The target was a bacterial GIY-YIG domain-containing protein.

Target sequence: MWYVYILKSQKNKRLYTGITNDLKRRFSEHNSNRGGKYTSRNAPFKLIFYEAYSNKRDAAEAEKFFKSGYGREVLKKDKLKHYFETNR

Starting minibinder: MAKEYIAKSLEELEEIVKKLKEEKESAIISFGDNVYILGKIGGKQYASLISKSKYETKSPEEKKVIIKTLSKEFLDEASETLLWAAKLLKQ

Backbone model:
């Protein structure tokens, strides 16, 4: 399962968006010395949001959306139409 | 319609999750300052954590998750992540 997540640095209050197949491990890495340059320097982080999908492609599309802004509108027409047709 | 639950403790949340796993059902669960979603969007299995404030700004159509059967594999992993996040954030 693939996760798109948003973290908020408690040090500088900035948001970080990432994608992973293991959210618990990745969150732990971001909050330790093992999370890479940016995340190591700006820990601790608070988890404020995630979405999870069965496959990576769907998660990657969601990540692209959240990096360009927030709102379900990237999928608004197709998702709302598709949503009503398949989830009715 | 996806069932909406309000959990007031981790114990209640665990009971809701156990029920959902047994019944393989979607749900919207309020716990603490957050909303947890287990369901389908566009026919695709979907789980989410979102703050209550951001959840309240969604349109009615975006808030509605139609009741659909979820796979055991998806529910097992998604519920584990949900419980982990809930424990992390319950402060």
């Amino acid at each position: 399962m693939w996760y798109v997540y948003i973290l908020k640095s408690q040090k500088n209050k900035r948001l970080y968006t990432g994608i992973t197949n293991d959210l618990k491990r990745r969150f732990s890495e971001h909050n330790s010395n093992r999370g890479g340059k940016y995340t190591s320097r700006n820990a601790p982080f608070k988890l404020i949001f995630y979405e999870a999908y069965s496959n990576k492609r769907d998660a990657a599309e969601a990540e692209k959306f959240f990096k360009s802004g927030y709102g379900r509108e990237v999928l608004k027409k197709d998702k709302l139409k598709h949503y009503f047709e398949t989830n009715r | 319609m996806a069932k909406e639950y309000i959990a007031k403790s981790l114990e209640e949340l665990e009971e809701i999750v156990k029920k959902l796993k047994e019944e393989k059902e979607s749900a919207i669960i309020s716990f603490g300052d957050n909303v947890y979603i287990l369901g389908k969007i566009g026919g695709k299995q979907y789980a989410s954590l979102i703050s209550k404030s951001k959840y309240e700004t969604k349109s009615p159509e975006e808030k509605k998750v139609i009741i659909k059967t979820l796979s055991k594999e998806f529910l097992d992993e998604a519920s584990e992540t949900l419980l982990w996040a809930a424990k992390l954030l319950k402060q």

Every structure and binding outcome below came from computational prediction, not from measurement.

## Variant 1: A47W and E80D

Binder Ala47 hydrogen-bonded, backbone to backbone, with target Ala52, and binder Glu80 formed a salt bridge with target Lys24. The model suggested that A47W with E80D left affinity far lower than before. No reliable complex emerged, so neither replacement could be singled out, and the starting design remained the current lead.

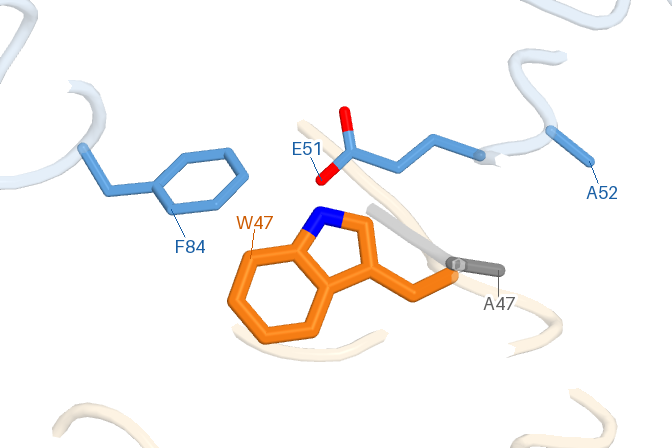
A47W near target Glu51, Ala52 and Phe84, with the old side chain gray, the new one orange and target residues blue. The close-ups each come from a single predicted structure, whose polar contacts are dashed; a bond that most other predictions lack is treated as absent in the text.

## Variant 2: K44L and L49K

Binder Lys44 formed a salt bridge with target Asp58, while binder Leu49 lay against target Phe49 and Tyr50, pairing with the latter's backbone. Given K44L and L49K, the binder was expected to bind much worse. It settled differently, with Leu44 against target Tyr53 and Lys49 trading the Phe49 contact for a hydrogen bond to the target's Leu47 backbone. Losing the salt bridge and putting a charge among nonpolar groups may both have hurt.

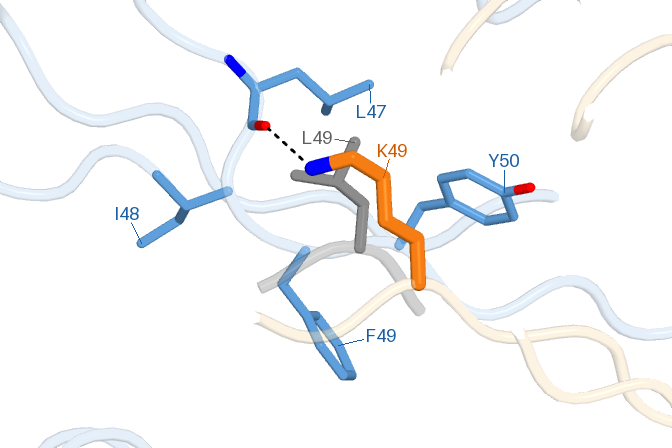
L49K beside target Leu47, Ile48, Phe49 and Tyr50.

## Variant 3: A78N

Binder Ala78, in the third helix, only grazed target Met1 and Tyr50. Computationally, the binder carrying A78N compared unfavorably with the current lead. Asn78 made little contact, and the binder moved, loosening Lys44 from target Asp58 and Tyr46 from target Tyr53. The larger, polar side chain may have fitted poorly here.

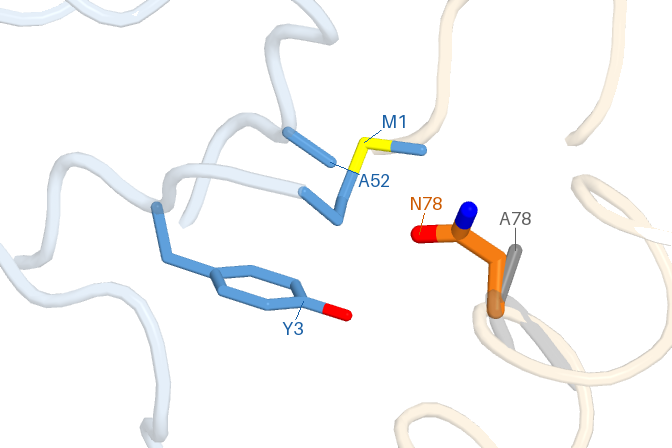
A78N near target Met1, Tyr3 and Ala52, with the old binder superimposed on the new pose.

## Variant 4: A47V and L49K

Binder Ala47 and Leu49, both on the fourth strand, paired with the backbones of target Ala52 and Tyr50. Predicted affinity with A47V and L49K was lower than before. Both pairings survived, and Val47 added side-chain contact with Ala52. However, Lys49 again lost target Phe49, and binder Tyr46 and Ser48 gave up their hydrogen bonds. Lysine was the common suspect in variants 2 and 4, though it was never tested alone.

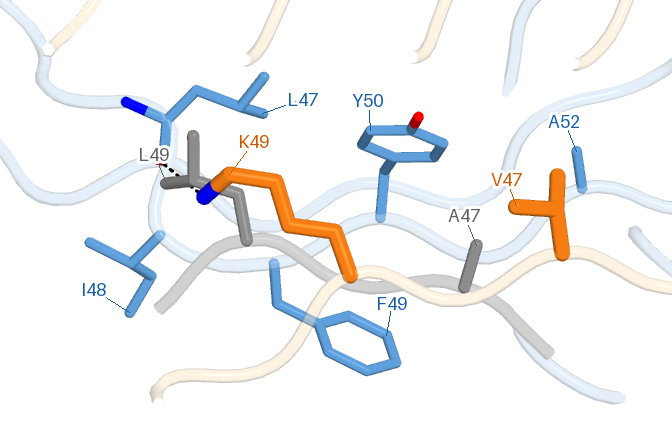
L49K and A47V along target Leu47 to Tyr50 and Ala52.

## Variant 5: K54D

Binder Lys54, in the second helix, had no persistent contact with the target. With K54D, the binder was expected to bind about as before. It repositioned, and Asp54 formed a salt bridge with target Lys79. That pairing brought no evident gain, perhaps because water competes well for surface charges, and the replacement was set aside.

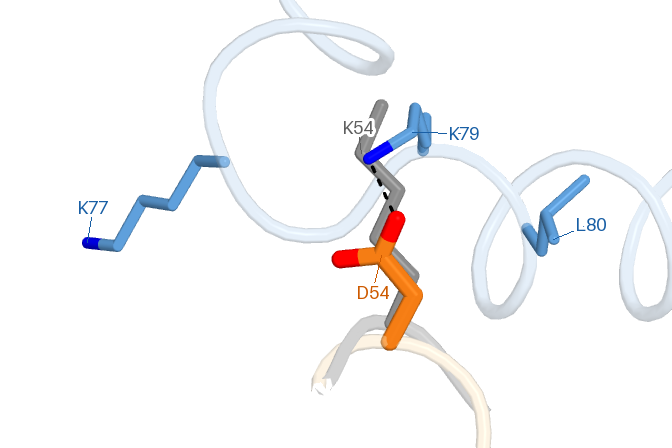
K54D near target Lys77, Lys79 and Leu80, with the old binder overlaid on the new pose.

## Variant 6: K44R and A78R

Binder Lys44 paired with target Asp58, and binder Ala78 sat at the fringe of target Met1 and Tyr50. In the calculations, the binder carrying K44R and A78R compared very unfavorably with the current lead. It found no dependable placement. Since Arg44 preserved the charge, bulk at position 78 was a plausible cause, but the effects could not be separated.

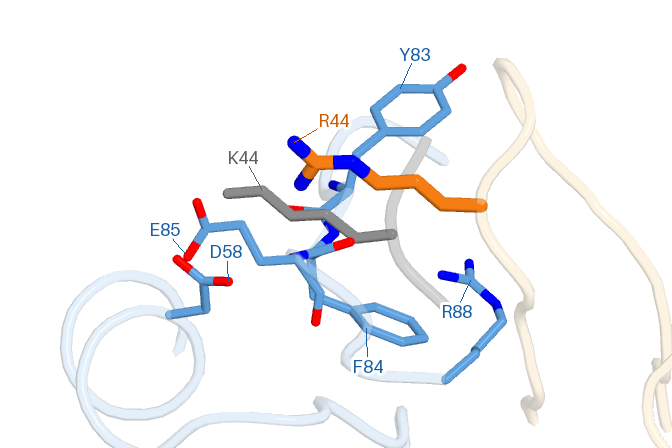
K44R with target Asp58, Tyr83, Phe84, Glu85 and Arg88.

## Variant 7: Y36W and S48M

Binder Tyr36, on the third strand, brushed target Tyr50. Binder Ser48 hydrogen-bonded to that residue's backbone and touched target Glu51. The model suggested that Y36W with S48M left affinity higher than before, and this variant became the current lead.

Trp36 hydrogen-bonded to Tyr50, while Met48 exchanged the serine's contacts for packing against target Phe49 and Phe84. Binder Leu49 moved from target Phe49 to Leu47. Methionine's flexible, nonpolar chain plausibly suited the aromatic patch, although either replacement could have supplied the gain.

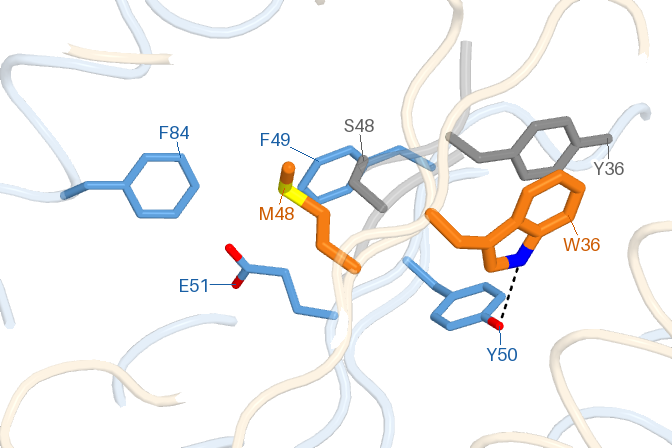
S48M and Y36W with target Phe49, Tyr50, Glu51 and Phe84.

## Variant 8: L49M

Binder Leu49 now rested against target Leu47 and Tyr50. Given L49M, the binder was predicted to bind much the same, so leucine stayed. Met49 kept the backbone pairing and also reached target Ile48 and Phe49. A nonpolar side chain of similar size apparently served equally well, with no benefit from the extra reach.

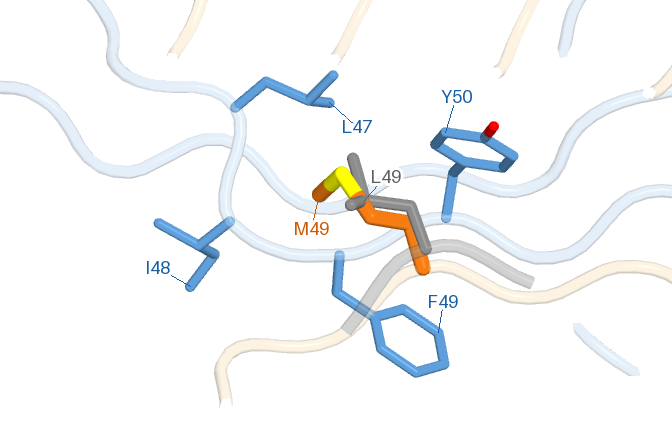
L49M against target Leu47, Ile48, Phe49 and Tyr50.

## Variant 9: L49R

L49R replaced the same binder leucine beside target Leu47 and Tyr50. Computationally, this variant bound far less favorably than the current lead. Arg49 held on to Tyr50 and hydrogen-bonded to the backbones of target Leu47 and Ile48, but no longer packed against Leu47. Binder Lys54 also lost a salt bridge it had acquired with target Asp78. As with lysine, the new hydrogen bonds probably could not repay the cost of partly burying a charge.

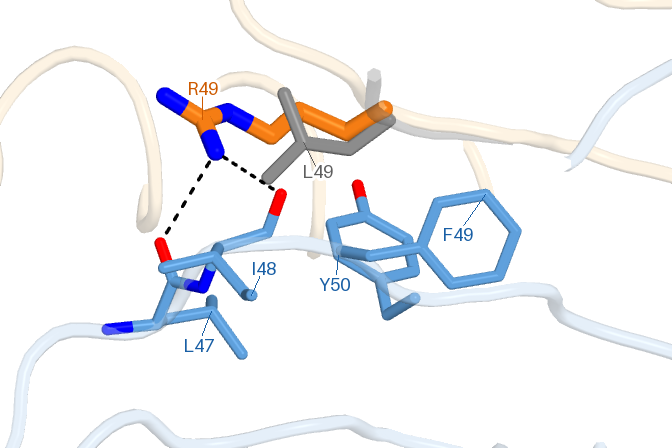
L49R beside target Leu47, Ile48, Phe49 and Tyr50.

## Variant 10: E62D

Binder Glu62, in a loop, touched target Lys81 and hydrogen-bonded to its backbone. The model suggested that E62D left affinity roughly where it was, and the replacement was not kept. The shorter Asp62 made no lasting contact, implying that this loop interaction had contributed little.

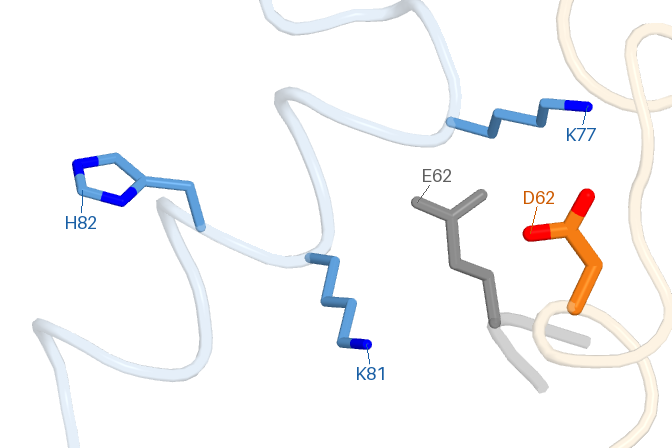
E62D near target Lys77, Lys81 and His82.

## Variant 11: L49A and L89N

Binder Leu49 contacted target Leu47 and Tyr50, whereas binder Leu89, near the chain's end, only skimmed Leu47. With L49A and L89N, the binder was expected to bind much worse. Ala49 retained Tyr50, but both positions lost Leu47, and binder Met48 left target Phe84. Backbone pairing was apparently insufficient without nonpolar cover, though the two replacements' shares were unknown.

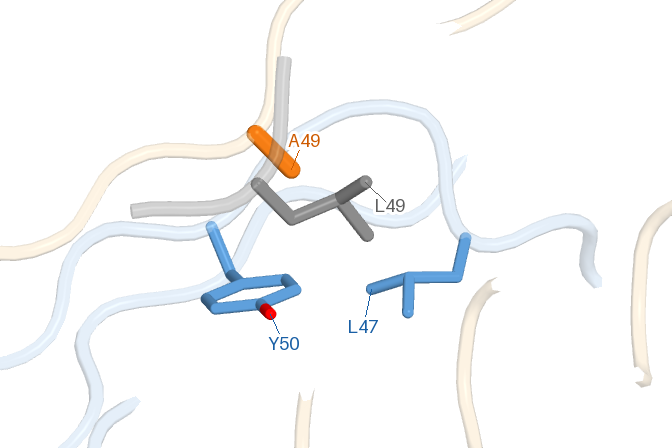
L49A with target Leu47 and Tyr50.

## Variant 12: S51Y and E61D

Binder Ser51, on the fourth strand, scarcely reached target Ile48, and binder Glu61, in a loop, had no regular partner. In the calculations, the binder carrying S51Y and E61D bound more favorably than the current lead and succeeded it.

The binder realigned, with Tyr51 lying against target His82, Tyr83 and Thr86 and hydrogen-bonding to Asn87. Asp61 formed a salt bridge with target Lys79 but also approached the like-charged Asp78. The ring's broad contact with this target helix seemed the likelier benefit, although it was not isolated.

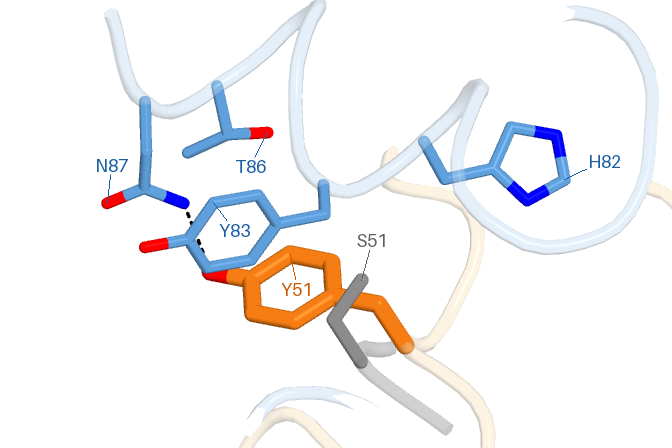
S51Y against target His82, Tyr83, Thr86 and Asn87.

## Variant 13: Y46M and Y51D

Binder Tyr46 leaned on target Tyr53, and binder Tyr51 covered target His82, Tyr83 and Thr86. Modelled affinity with Y46M and Y51D was lower than before. Met46 preserved the Tyr53 contact, but in an altered binding position Asp51 merely grazed target Ile48. Removing the ring from the target helix probably explained much of the decline.

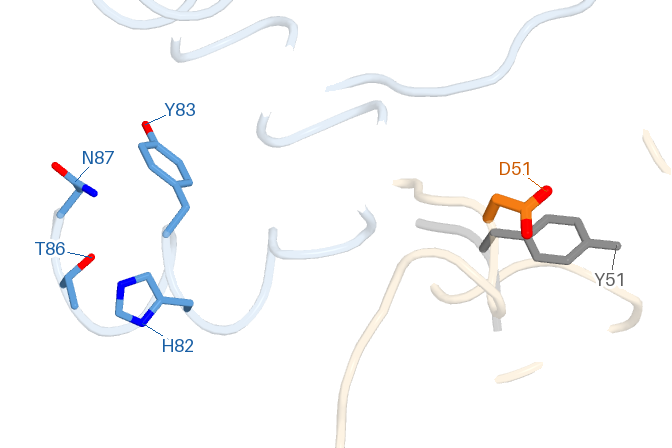
Y51D with target His82, Tyr83, Thr86 and Asn87.

## Variant 14: K54D

Binder Lys54 now made only glancing contact with target Thr86. Given K54D in this background, the binder was predicted to bind better, and the variant became the current lead.

Asp54 nestled against target Lys79, Leu80 and His82 and hydrogen-bonded to the backbones of Lys81, His82 and Tyr83. Binder Thr57 gained a hydrogen bond to target His82, and binder Tyr46 regained one to target Glu51, though binder Asp61 lost its salt bridge. A carboxylate suits the free backbone NH groups near the start of a helix. The same replacement had been neutral in variant 5, so the intervening changes, perhaps Tyr51 especially, probably brought this site within reach.

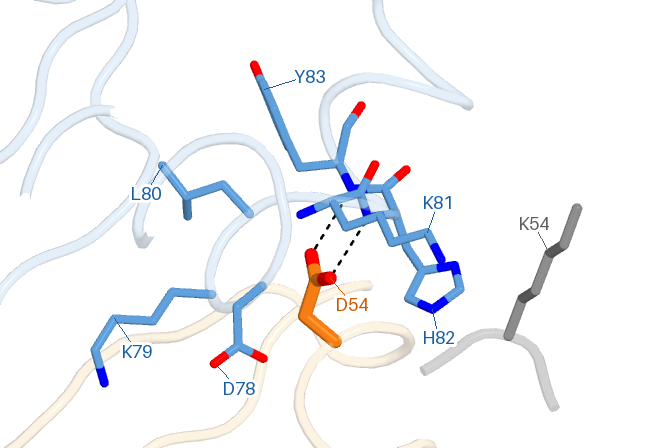
K54D beside target Asp78 to Tyr83, with the old binder superimposed on the new pose.

## Variant 15: D54N and E77V

Binder Asp54 engaged the target backbone from Lys81 to Tyr83, while binder Glu77 touched target Met1 and hydrogen-bonded to its backbone. Computationally, the binder carrying D54N and E77V compared very poorly with the current lead. Asn54 bonded to the backbones of target Asp78 and Tyr83 but lost those of Lys81 and His82. Val77 touched Met1 without a hydrogen bond. A neutral amide probably substituted poorly for the carboxylate, though the loss at position 77 may also have mattered.

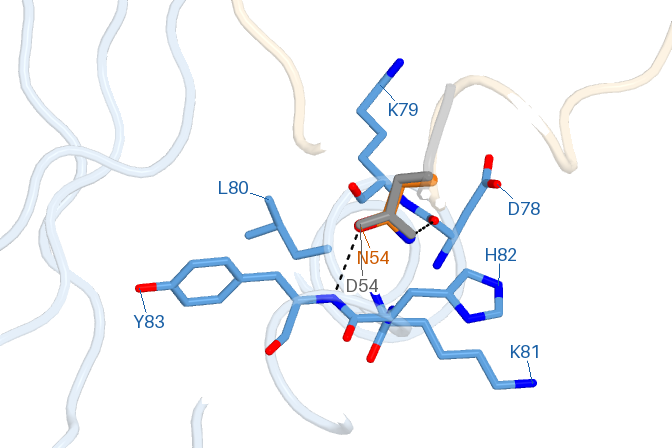
D54N beside target Asp78 to Tyr83.

## Variant 16: Y51S and D54L

Binder Tyr51 rested on target His82 and Tyr83, whose backbones bonded with binder Asp54. The model suggested that Y51S with D54L left affinity far lower than before. The binder slid, leaving Ser51 hardly in contact with target Ile48 and Leu54 against target Lys77. Losing both the ring and the carboxylate probably released the target helix.

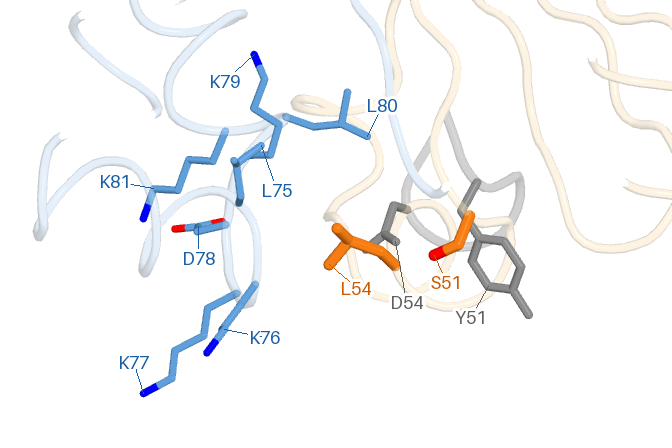
D54L and Y51S near target Leu75 to Lys81.

## What the predictions favored

Variant 14 was the best design overall, carrying Y36W, S48M, S51Y, K54D and E61D. Its interface was modelled with confidence, and its predicted binding far exceeded that of the starting design.

Final sequence: MAKEYIAKSLEELEEIVKKLKEEKESAIISFGDNVWILGKIGGKQYAMLIYKSDYETKSPDEKKVIIKTLSKEFLDEASETLLWAAKLLKQ

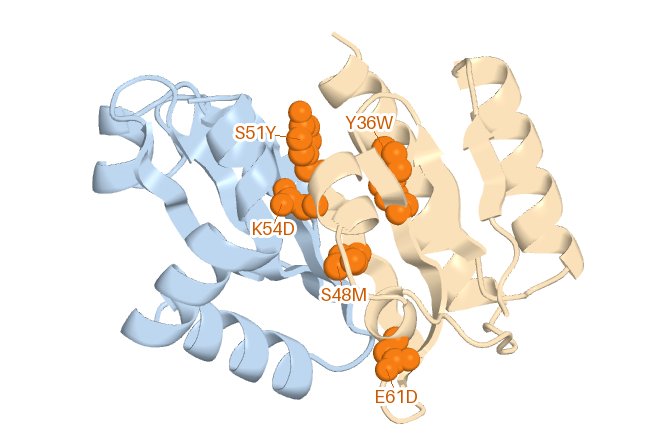
The final complex, with the target pale blue, the binder pale orange and side chains differing from the start as orange spheres.

The predictions favored a binder strand paired through positions 47 and 49 with target Ala52 and Tyr50. Position 49 suited leucine or methionine, and nonpolar Met48 and Ile50 covered target Phe49. Binder Trp36, introduced together with Met48, hydrogen-bonded to target Tyr50, while binder Lys44 and Tyr46 engaged target Asp58, Glu51 and Tyr53.

At the target helix around His82, the preferred combination was an aromatic ring at binder position 51 and aspartate at 54. The binder's third helix supplied Phe74, Glu77 and Thr81 near target Met1 and Tyr3, and Trp84 and Leu88 against target Phe27 and Leu47, though of these only Glu77 was varied.

The clearest things to avoid were a positive charge at binder position 49 and enlargement of Ala78. Paired replacements also cautioned against tryptophan at 47, alanine at 49, a small polar residue at 51 and asparagine or leucine at 54.